The target was a bacterial SnoaL-like polyketide cyclase.

Target sequence: MSAFQNATEFFHACESGRGWEACRGFAEHDAGFDSQATALTDISTLEAYTHWMHDIIHGPLSGSQYELNEATYDNENNTAIFFGTFFGVHSGEGGPIAPTGKKCASHYVYVMRLSDEGKITHMTKIWNDGWALAELGWV

Starting minibinder sequence: DDDEEEEEEERKFLFFFRLQFVVLIIKLRANGLKGTLEKFNDDGDTVFKVKIEDGEDEELREEVEEVQKEYKKARRRRRRRR

Predicted complex (target, then binder):
């Protein structure tokens, strides 16, 4: 499986909310994570990020879906870039307020660095969290 | 088993309060105030704390303090049950 195919499989496992056990085969054990999004600034490992995705999808946003809009791979730098859309629905418990049924369509970008062995070593998420959470009525 | 259930309950507990703090920090920033979410280890537990800079928005400051108070109360209850 190519590095790009490996990164793509990670994307789908992560965005489906399947958690670290479904994702870890595509990544280094100690893969890093970062984002300038306020909601994510304290998350520094890829594993912790997949836990956050699992918990949001199986908790407050349990009716959610996603779409992979564009994907590309830079062979020279072993870097995958994904542009996706998350279709959130506040239908579940565990959010900052009781379920409202409100929806959002939230754009984001993942930038994944991969090793020569095709495993993810780091992911950066670019995301306007404030806009998305405002659409859900949380802010 | 019991250990797995306890770990899942701890994750749900942390997720719930973390999300509330995130919402408050975003509201602070929308009003020109600076807030940060800090994460640290306290006797083997992951603990969250919100740090805010003093500002003119007393209502948001009080809201943060209320959520922090509820978090600390709930955390003590969980520690006693363990």
């Amino acid at each position: 499986m190519s590095a790009f195919q490996n990164a793509t499989e990670f994307f789908h496992a992560c965005e489906s909310g399947r958690g670290w056990e479904a994702c870890r085969g595509f990544a280094e054990h100690d893969a890093g994570f970062d984002s300038q999004a306020t909601a994510l600034t304290d998350i520094s490992t890829l594993e912790a990020y997949t836990h956050w995705m699992h918990d949001i999808i199986h908790g407050p946003l349990s009716g959610s879906q996603y779409e992979l809009n564009e994907a590309t791979y830079d062979n020279e730098n072993n870097t995958a870039i994904f542009f996706g859309t998350f279709f959130g629905v506040h239908s579940g418990e565990g959010g900052p307020i009781a379920p409202t049924g409100k929806k959002c369509a939230s754009h984001y970008v993942y930038v994944m660095r991969l090793s020569d062995e095709g495993k993810i070593t780091h992911m950066t998420k670019i995301w306007n969290d404030g806009w998305a959470l405002a659409e859900l009525g949380w802010v | 088993d019991d250990d797995e259930e306890e770990e899942e309950e701890e994750r749900k507990f942390l997720f719930f309060f973390r999300l509330q703090f995130v919402v408050l920090i975003i509201k602070l920033r929308a009003n020109g105030l600076k807030g940060t979410l800090e994460k640290f280890n306290d006797d083997g537990d992951t603990v969250f704390k919100v740090k805010i800079e003093d500002g003119e928005d007393e209502e948001l400051r009080e809201e943060v303090e209320e959520v922090q108070k509820e978090y600390k109360k709930a955390r003590r209850r969980r520690r006693r049950r363990r």

Every structure and outcome below was predicted by computation, not measured in the lab.

The first design made the substitutions F15M/V22Y/F48H. In the binder's first helix, Phe15 had rested on the target's Asp55, Ile56 and Pro60, and Val22 on its Ala39; Phe48, in the second strand, grazed its Asp42. Owing to these changes, the predicted complex weakened sharply. No reliable binding arrangement emerged, so the cause was unclear, though tyrosine may have been too bulky at position 22.

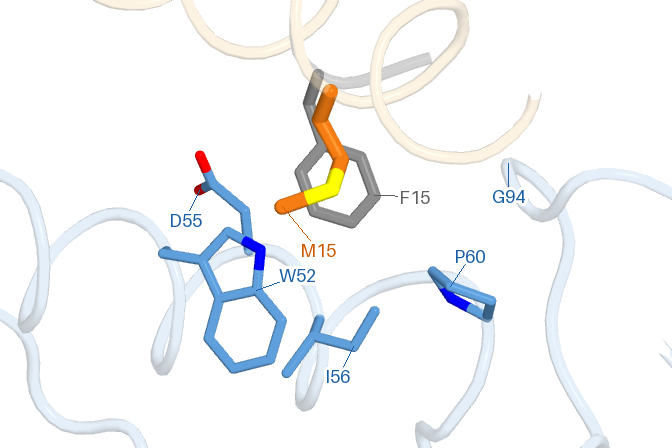
F15M near the target's Asp55, Ile56 and Pro60, with the old side chain gray, the new one orange and target residues blue. Dashes in these pictures mark polar contacts in a single prediction; some don't hold up in repeat predictions, and the text doesn't count them.

K12L/F15L/I26E altered helix residues Lys12, which had no stable contact, Phe15, and Ile26, which lay against the target's Thr38, Leu133 and Val139. It appeared to have little effect on predicted binding. Both new leucines touched the target's Asp55, and Leu15 also met its Trp52. Glu26 hydrogen-bonded to the target's Thr38 but sat near its like-charged Asp129, so gains and costs may have cancelled.

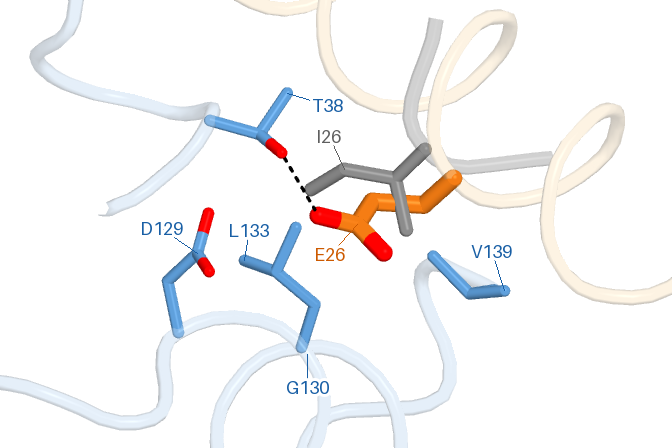
I26E near the target's Thr38, Asp129 and Val139.

In V22A/K27Q/G35A, Val22 had touched the target's Ala39 and Lys27 its Val139, while Gly35, in the first strand, had no lasting contact. After these substitutions, the binder showed a predicted gain in affinity, and this design became the current lead. Ala22 met the target's Thr38 as well as Ala39, Gln27 stayed on Val139, and Ala35 remained uninvolved. A smaller residue at 22 may have let the helix settle better, though it was not tested alone.

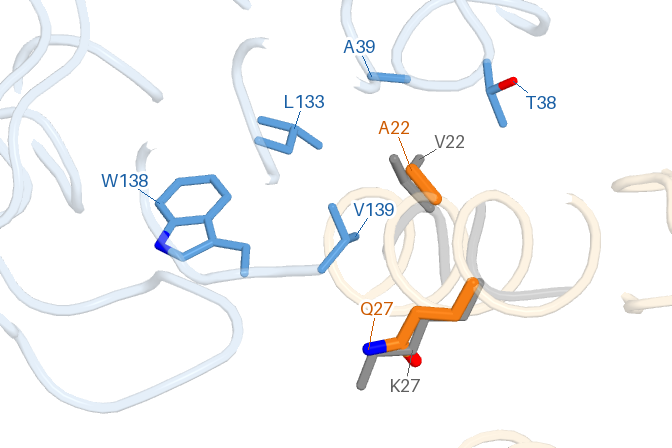
V22A and K27Q near the target's Thr38, Ala39 and Val139.

F16L/Q20K/K39A changed Phe16, which skimmed the target's Gly94 and Gly95, Gln20, which lay on its Pro96, and the strand residue Lys39, which hydrogen-bonded to its Asp42 backbone. Adding these made predicted binding much tighter, and all three were carried forward in the current lead. Leu16 settled on the target's Gly95, Lys20 kept Pro96, and the binder's Ala39 rested against Asp42. The binder's Arg18 also gained a hydrogen bond to the target's Thr41 backbone. Shortening residue 39 may have made room around that loop, but the credit belonged to the set.

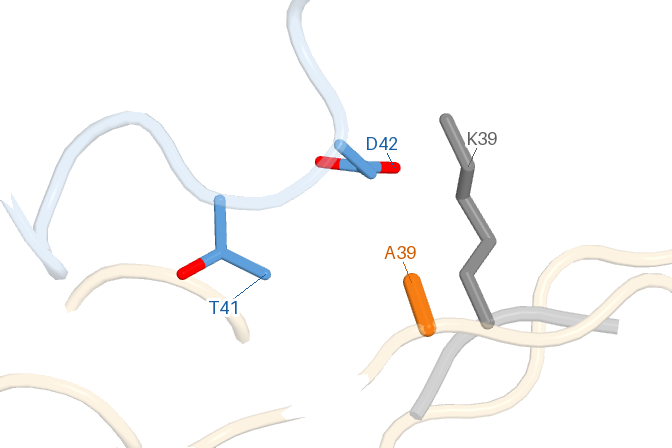
K39A near the target's Thr41 and Asp42.

With K12I/I25M/I26L, the residues replaced were Lys12, just reaching the target's Asp55, Ile25, on its Thr38, and Ile26, on its Asp129, Gly130, Leu133 and Val139. Owing to these substitutions, the modelled complex weakened. Ile12 lay against Asp55, Met25 kept Thr38, and Leu26 traded Asp129 for Thr38. The binder's Arg18 lost its hold on target residues 39 to 41. The helix may have shifted, though the contacts gave no clear cause.

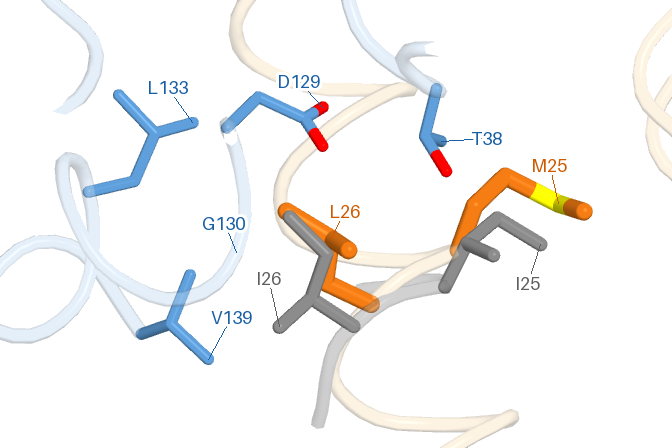
I26L and I25M near the target's Thr38, Leu133 and Val139.

D1S/I26E/D42K combined a change at Ile26, on the patch around the target's Leu133, with changes at the binder's Asp1 and Asp42, neither a steady part of the interface. It appeared to leave predicted binding about the same. Glu26 kept only the target's Gly130 and Val139, and the binder's Arg18 lost its salt bridge to the target's Asp42. Position 26 evidently did not have to be hydrophobic.

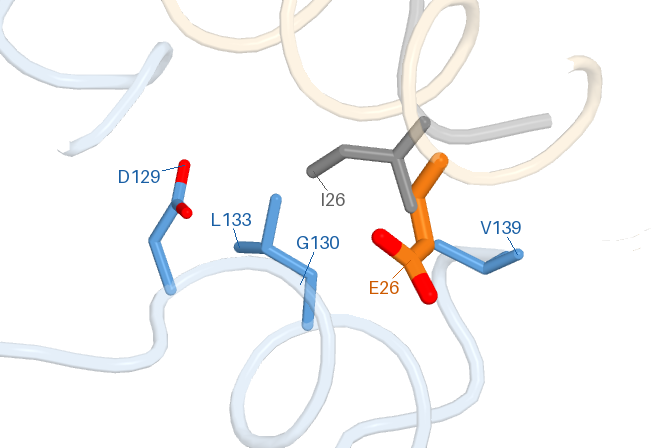
I26E near the target's Gly130 and Val139.

Before A22V/R29Q/A39S, the binder's Ala22 sat on the target's Thr38 and Ala39, Arg29 hydrogen-bonded to that threonine, and the binder's Ala39 touched the target's Asp42. After the substitutions, predicted affinity fell far below that of the current lead. Gln29 kept the hydrogen bond, but Val22 lost Thr38 and Ser39 hardly reached Asp42. This was consistent with alanine fitting better at 22, 39 or both.

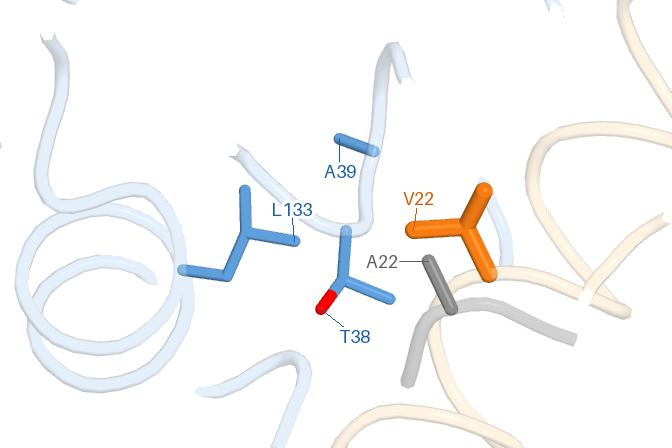
A22V near the target's Thr38 and Ala39.

L16M/R18Y/Q27M replaced Leu16, on the target's Gly95, Gln27, on its Val139, and Arg18, which lay along its loop from Ala39 to Ile43 and paired with its Asp42. Adding these made predicted binding much weaker. Met16 moved to Gly94 and Met27 stayed on Val139. Tyr18 held only the target's Ala39, through packing and a backbone hydrogen bond. A rigid, neutral ring probably followed this acidic loop less well than a flexible arginine.

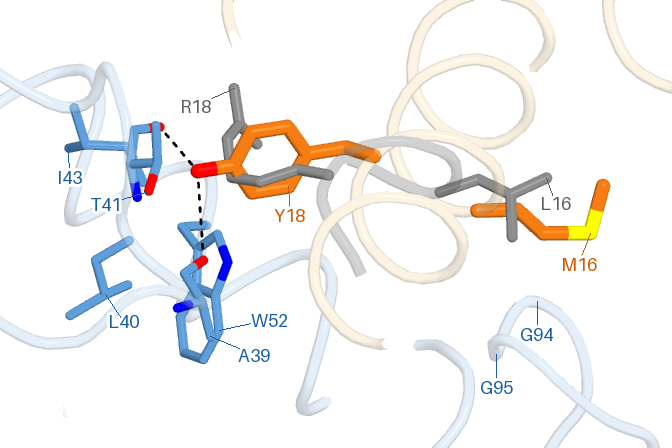
R18Y and L16M near the target's Ala39, Thr41, Gly94 and Gly95.

In D3E/L19F/D42K, Leu19 had nestled against the target's Pro96 and Trp138, whereas the binder's Asp3 and Asp42 had no stable partners. Owing to these changes, the predicted complex weakened greatly. Phe19 additionally reached the target's Ala39, Trp52, Ile56 and Leu133, but the binder's Val23 came off Pro96 and Gln27 off Val139. Since D42K had been tolerated in another combination, the larger ring was the likeliest cause, perhaps displacing the helix despite touching more of the target.

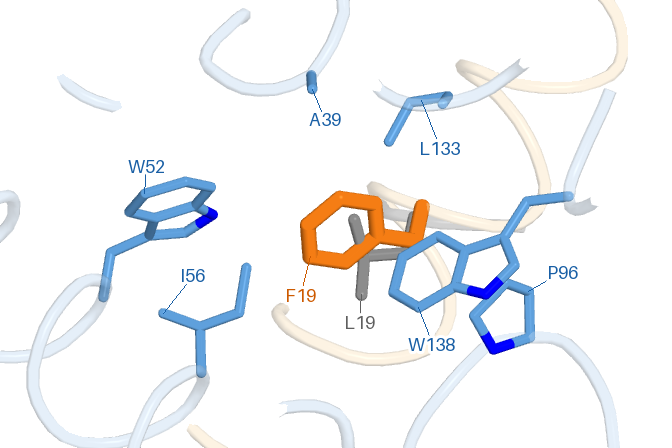
L19F among the target's Trp52, Ile56, Pro96 and Trp138.

R18K/R29Y/A39W changed the binder's Arg18, Arg29 and Ala39, all in contact with the target's loop from Thr38 to Ile43. It appeared to impair predicted binding severely. Lys18 kept the salt bridge to the target's Asp42 but none of arginine's other partners, and Tyr29 lost the hydrogen bond to Thr38. Trp39 touched Asp42, while the binder's nearby Leu37 left the loop, possibly through crowding. Positive charge at 18 was not enough in this combination.

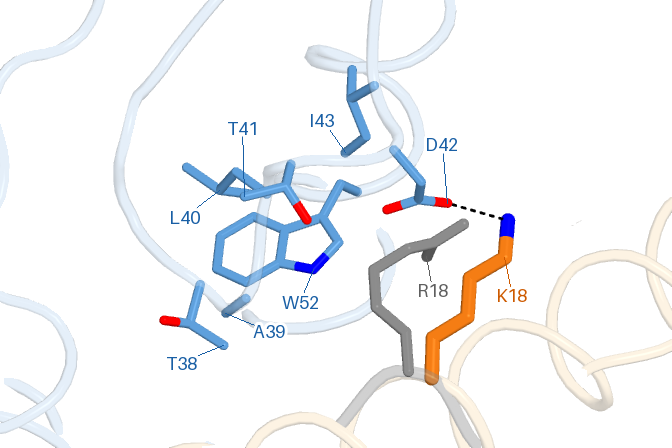
R18K near the target's Thr41, Asp42 and Ile43.

For F15Q/Q27L/A39P, the original contacts were Phe15 with the target's Trp52, Asp55, Ile56 and Pro60, Gln27 with its Val139, and the binder's Ala39 with its Asp42. After these substitutions, the binder showed a large predicted loss of affinity. Leu27 and Pro39 kept their partners, and Gln15 hydrogen-bonded to Trp52 but left Ile56 and Pro60. A polar group may have suited this largely hydrophobic patch poorly, and proline may have distorted the strand.

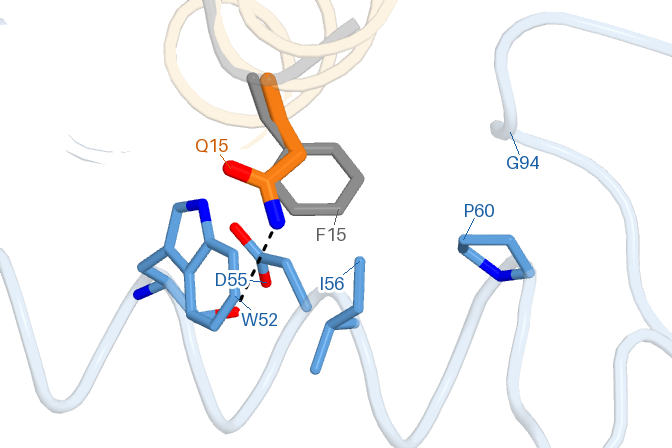
F15Q near the target's Trp52, Asp55, Ile56 and Pro60.

L19M/I26N/F48R replaced Leu19, on the target's Pro96 and Trp138, Ile26, around its Leu133, and Phe48, now against its Asp42. Adding these made expected binding far weaker. The binder could not be placed with confidence, so no contacts could explain the loss, although swapping hydrophobic residues for polar ones could have upset either the interface or the fold.

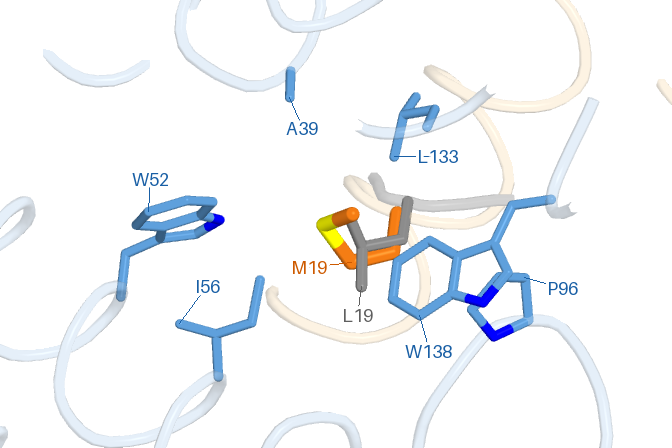
L19M near the target's Pro96 and Trp138.

In L16E/I26V/R29K, Leu16 had covered the target's Gly95, Ile26 had spanned its Asp129, Gly130, Leu133 and Val139, and Arg29 had hydrogen-bonded to its Thr38. Owing to these substitutions, the modelled complex weakened considerably. Lys29 kept that bond, Val26 exchanged Asp129 and Gly130 for the target's Thr38 and Ala39, and Glu16 moved to Gly94. The binder's Glu8 also approached the target's Asp55, so charge repulsion may have added to a poorer fit.

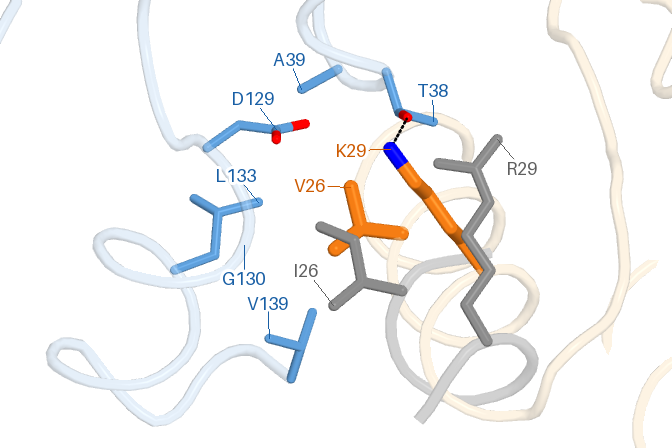
I26V and R29K near the target's Thr38, Leu133 and Val139.

F15M/I25L/L37N changed Phe15, on the patch around the target's Trp52, Ile25, on its Thr38, and the strand residue Leu37, on its Thr38 and Thr41. It appeared to impair predicted binding strongly. Met15 and Leu25 kept their predecessors' partners, while Asn37 only brushed Thr41. Lost packing at 37 was a plausible cause, though methionine at 15 had also been in the poorly performing first design.

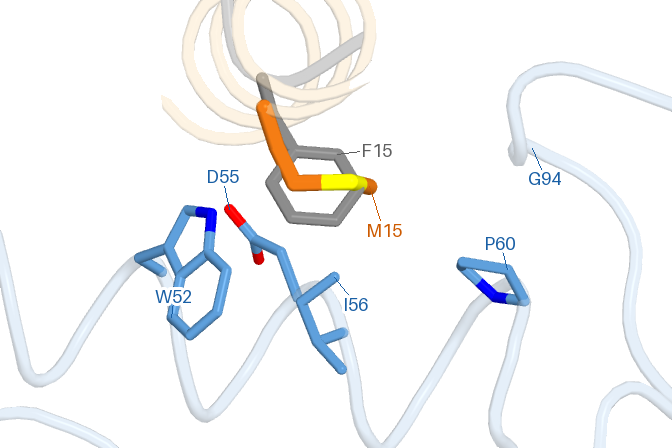
F15M near the target's Trp52, Ile56 and Pro60.

Before R11Y/L16M/F48Y, the helix residue Arg11 touched the target's His51 and formed a salt bridge with its Asp55, Leu16 lay on its Gly95, and Phe48 on its Asp42. After these substitutions, predicted affinity was far below that of the current lead. Tyr11 and Tyr48 hydrogen-bonded to the respective aspartates, and Met16 again moved to Gly94. Neutral hydrogen bonds may not have made up for the lost charge pairing.

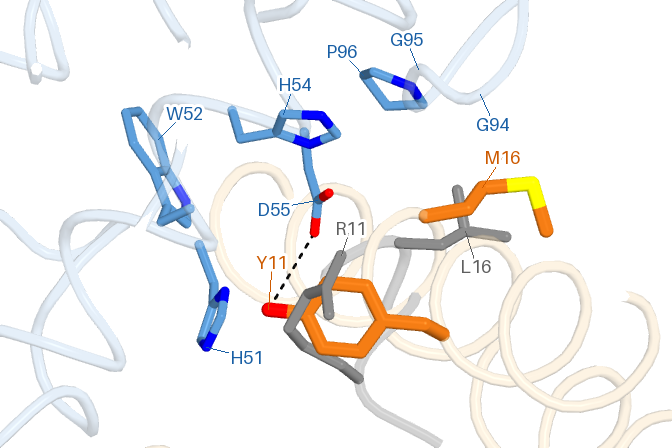
R11Y and L16M near the target's His51, Asp55, Gly94 and Gly95.

F15L/I26E/T46L involved Phe15, around the target's Trp52, Ile26, around its Leu133, and Thr46, which grazed its Asp42 from the second strand. Adding these made essentially no difference to predicted binding. Leu15 kept all of phenylalanine's partners, Glu26 touched the target's Gly130 and Val139, and Leu46 rested on Asp42. Leucine therefore seemed an adequate hydrophobic replacement at 15. The binder's Arg18 also released target residues 39 to 41, so that shift, seen in several weaker designs, was unlikely to explain them alone.

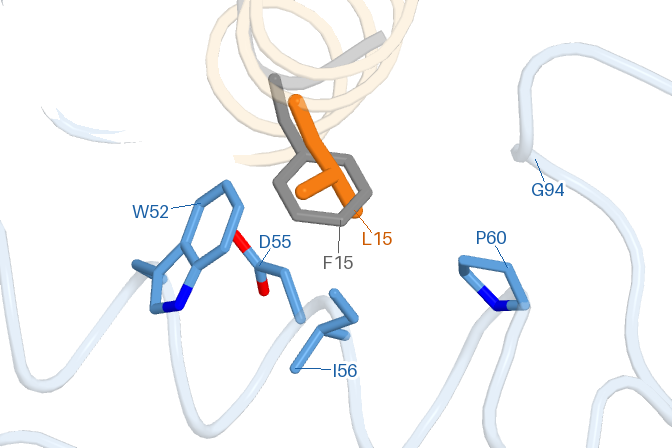
F15L near the target's Trp52, Asp55, Ile56 and Pro60.

F15D/E38D/F48Y replaced Phe15, on the target's Trp52, Asp55, Ile56 and Pro60, the binder's Glu38, which had no steady contact, and Phe48, on the target's Asp42. Owing to these changes, the predicted complex weakened sharply. Asp38 stayed clear and Tyr48 hydrogen-bonded to Asp42. Asp15 lost Ile56 and Pro60 and sat close to the target's Asp55, probably adding repulsion to the loss of hydrophobic packing.

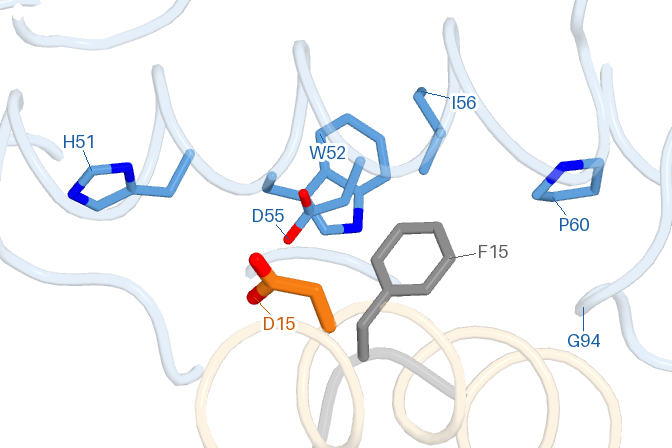
F15D near the target's Trp52 and Asp55.

The best design overall was the fourth, which carried F16L/Q20K/V22A/K27Q/G35A/K39A. It had a confidently modelled interface and was predicted to bind far better than the start.

Final sequence: DDDEEEEEEERKFLFLFRLKFAVLIIQLRANGLKATLEAFNDDGDTVFKVKIEDGEDEELREEVEEVQKEYKKARRRRRRRR

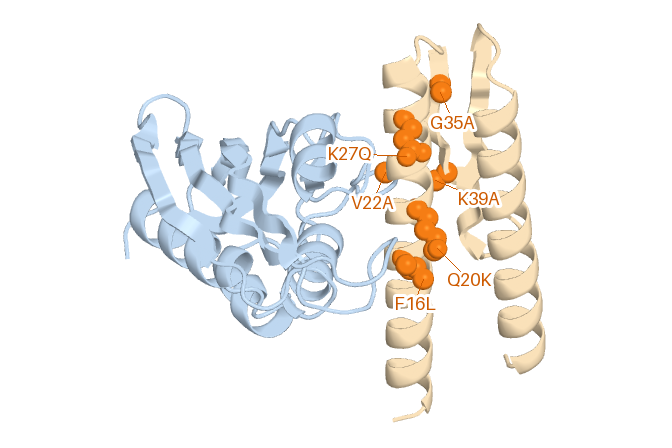
The whole final complex, with the target pale blue, the binder pale orange and side chains differing from the start as orange spheres.

The predictions favored a binder whose first helix carried most of the interface, with the caveat that every substitution was tested alongside others. They favored arginine at 11 against the target's Asp55 and at 18 along its Asp42 loop, and phenylalanine or leucine at 15 against its Trp52 patch. Leucines at 16 and 19, Lys20 and Val23 covered the target's Gly95, Pro96 and Trp138, with Gln27 on its Val139. Around the target's Thr38 and Asp42, the preferred arrangement had small alanines at binder positions 22 and 39, hydrophobic Ile25, Leu37 and Phe48, and a hydrogen bond from Arg29. Position 26 accepted isoleucine or glutamate, while designs with leucine, valine or asparagine there fared worse.

The predictions argued against larger residues at 19, 22 and 39, polar or acidic residues or methionine at 15, methionine or glutamate at 16, and replacement of the interface arginines. Extra contacts or hydrogen bonds did not by themselves bring tighter predicted binding.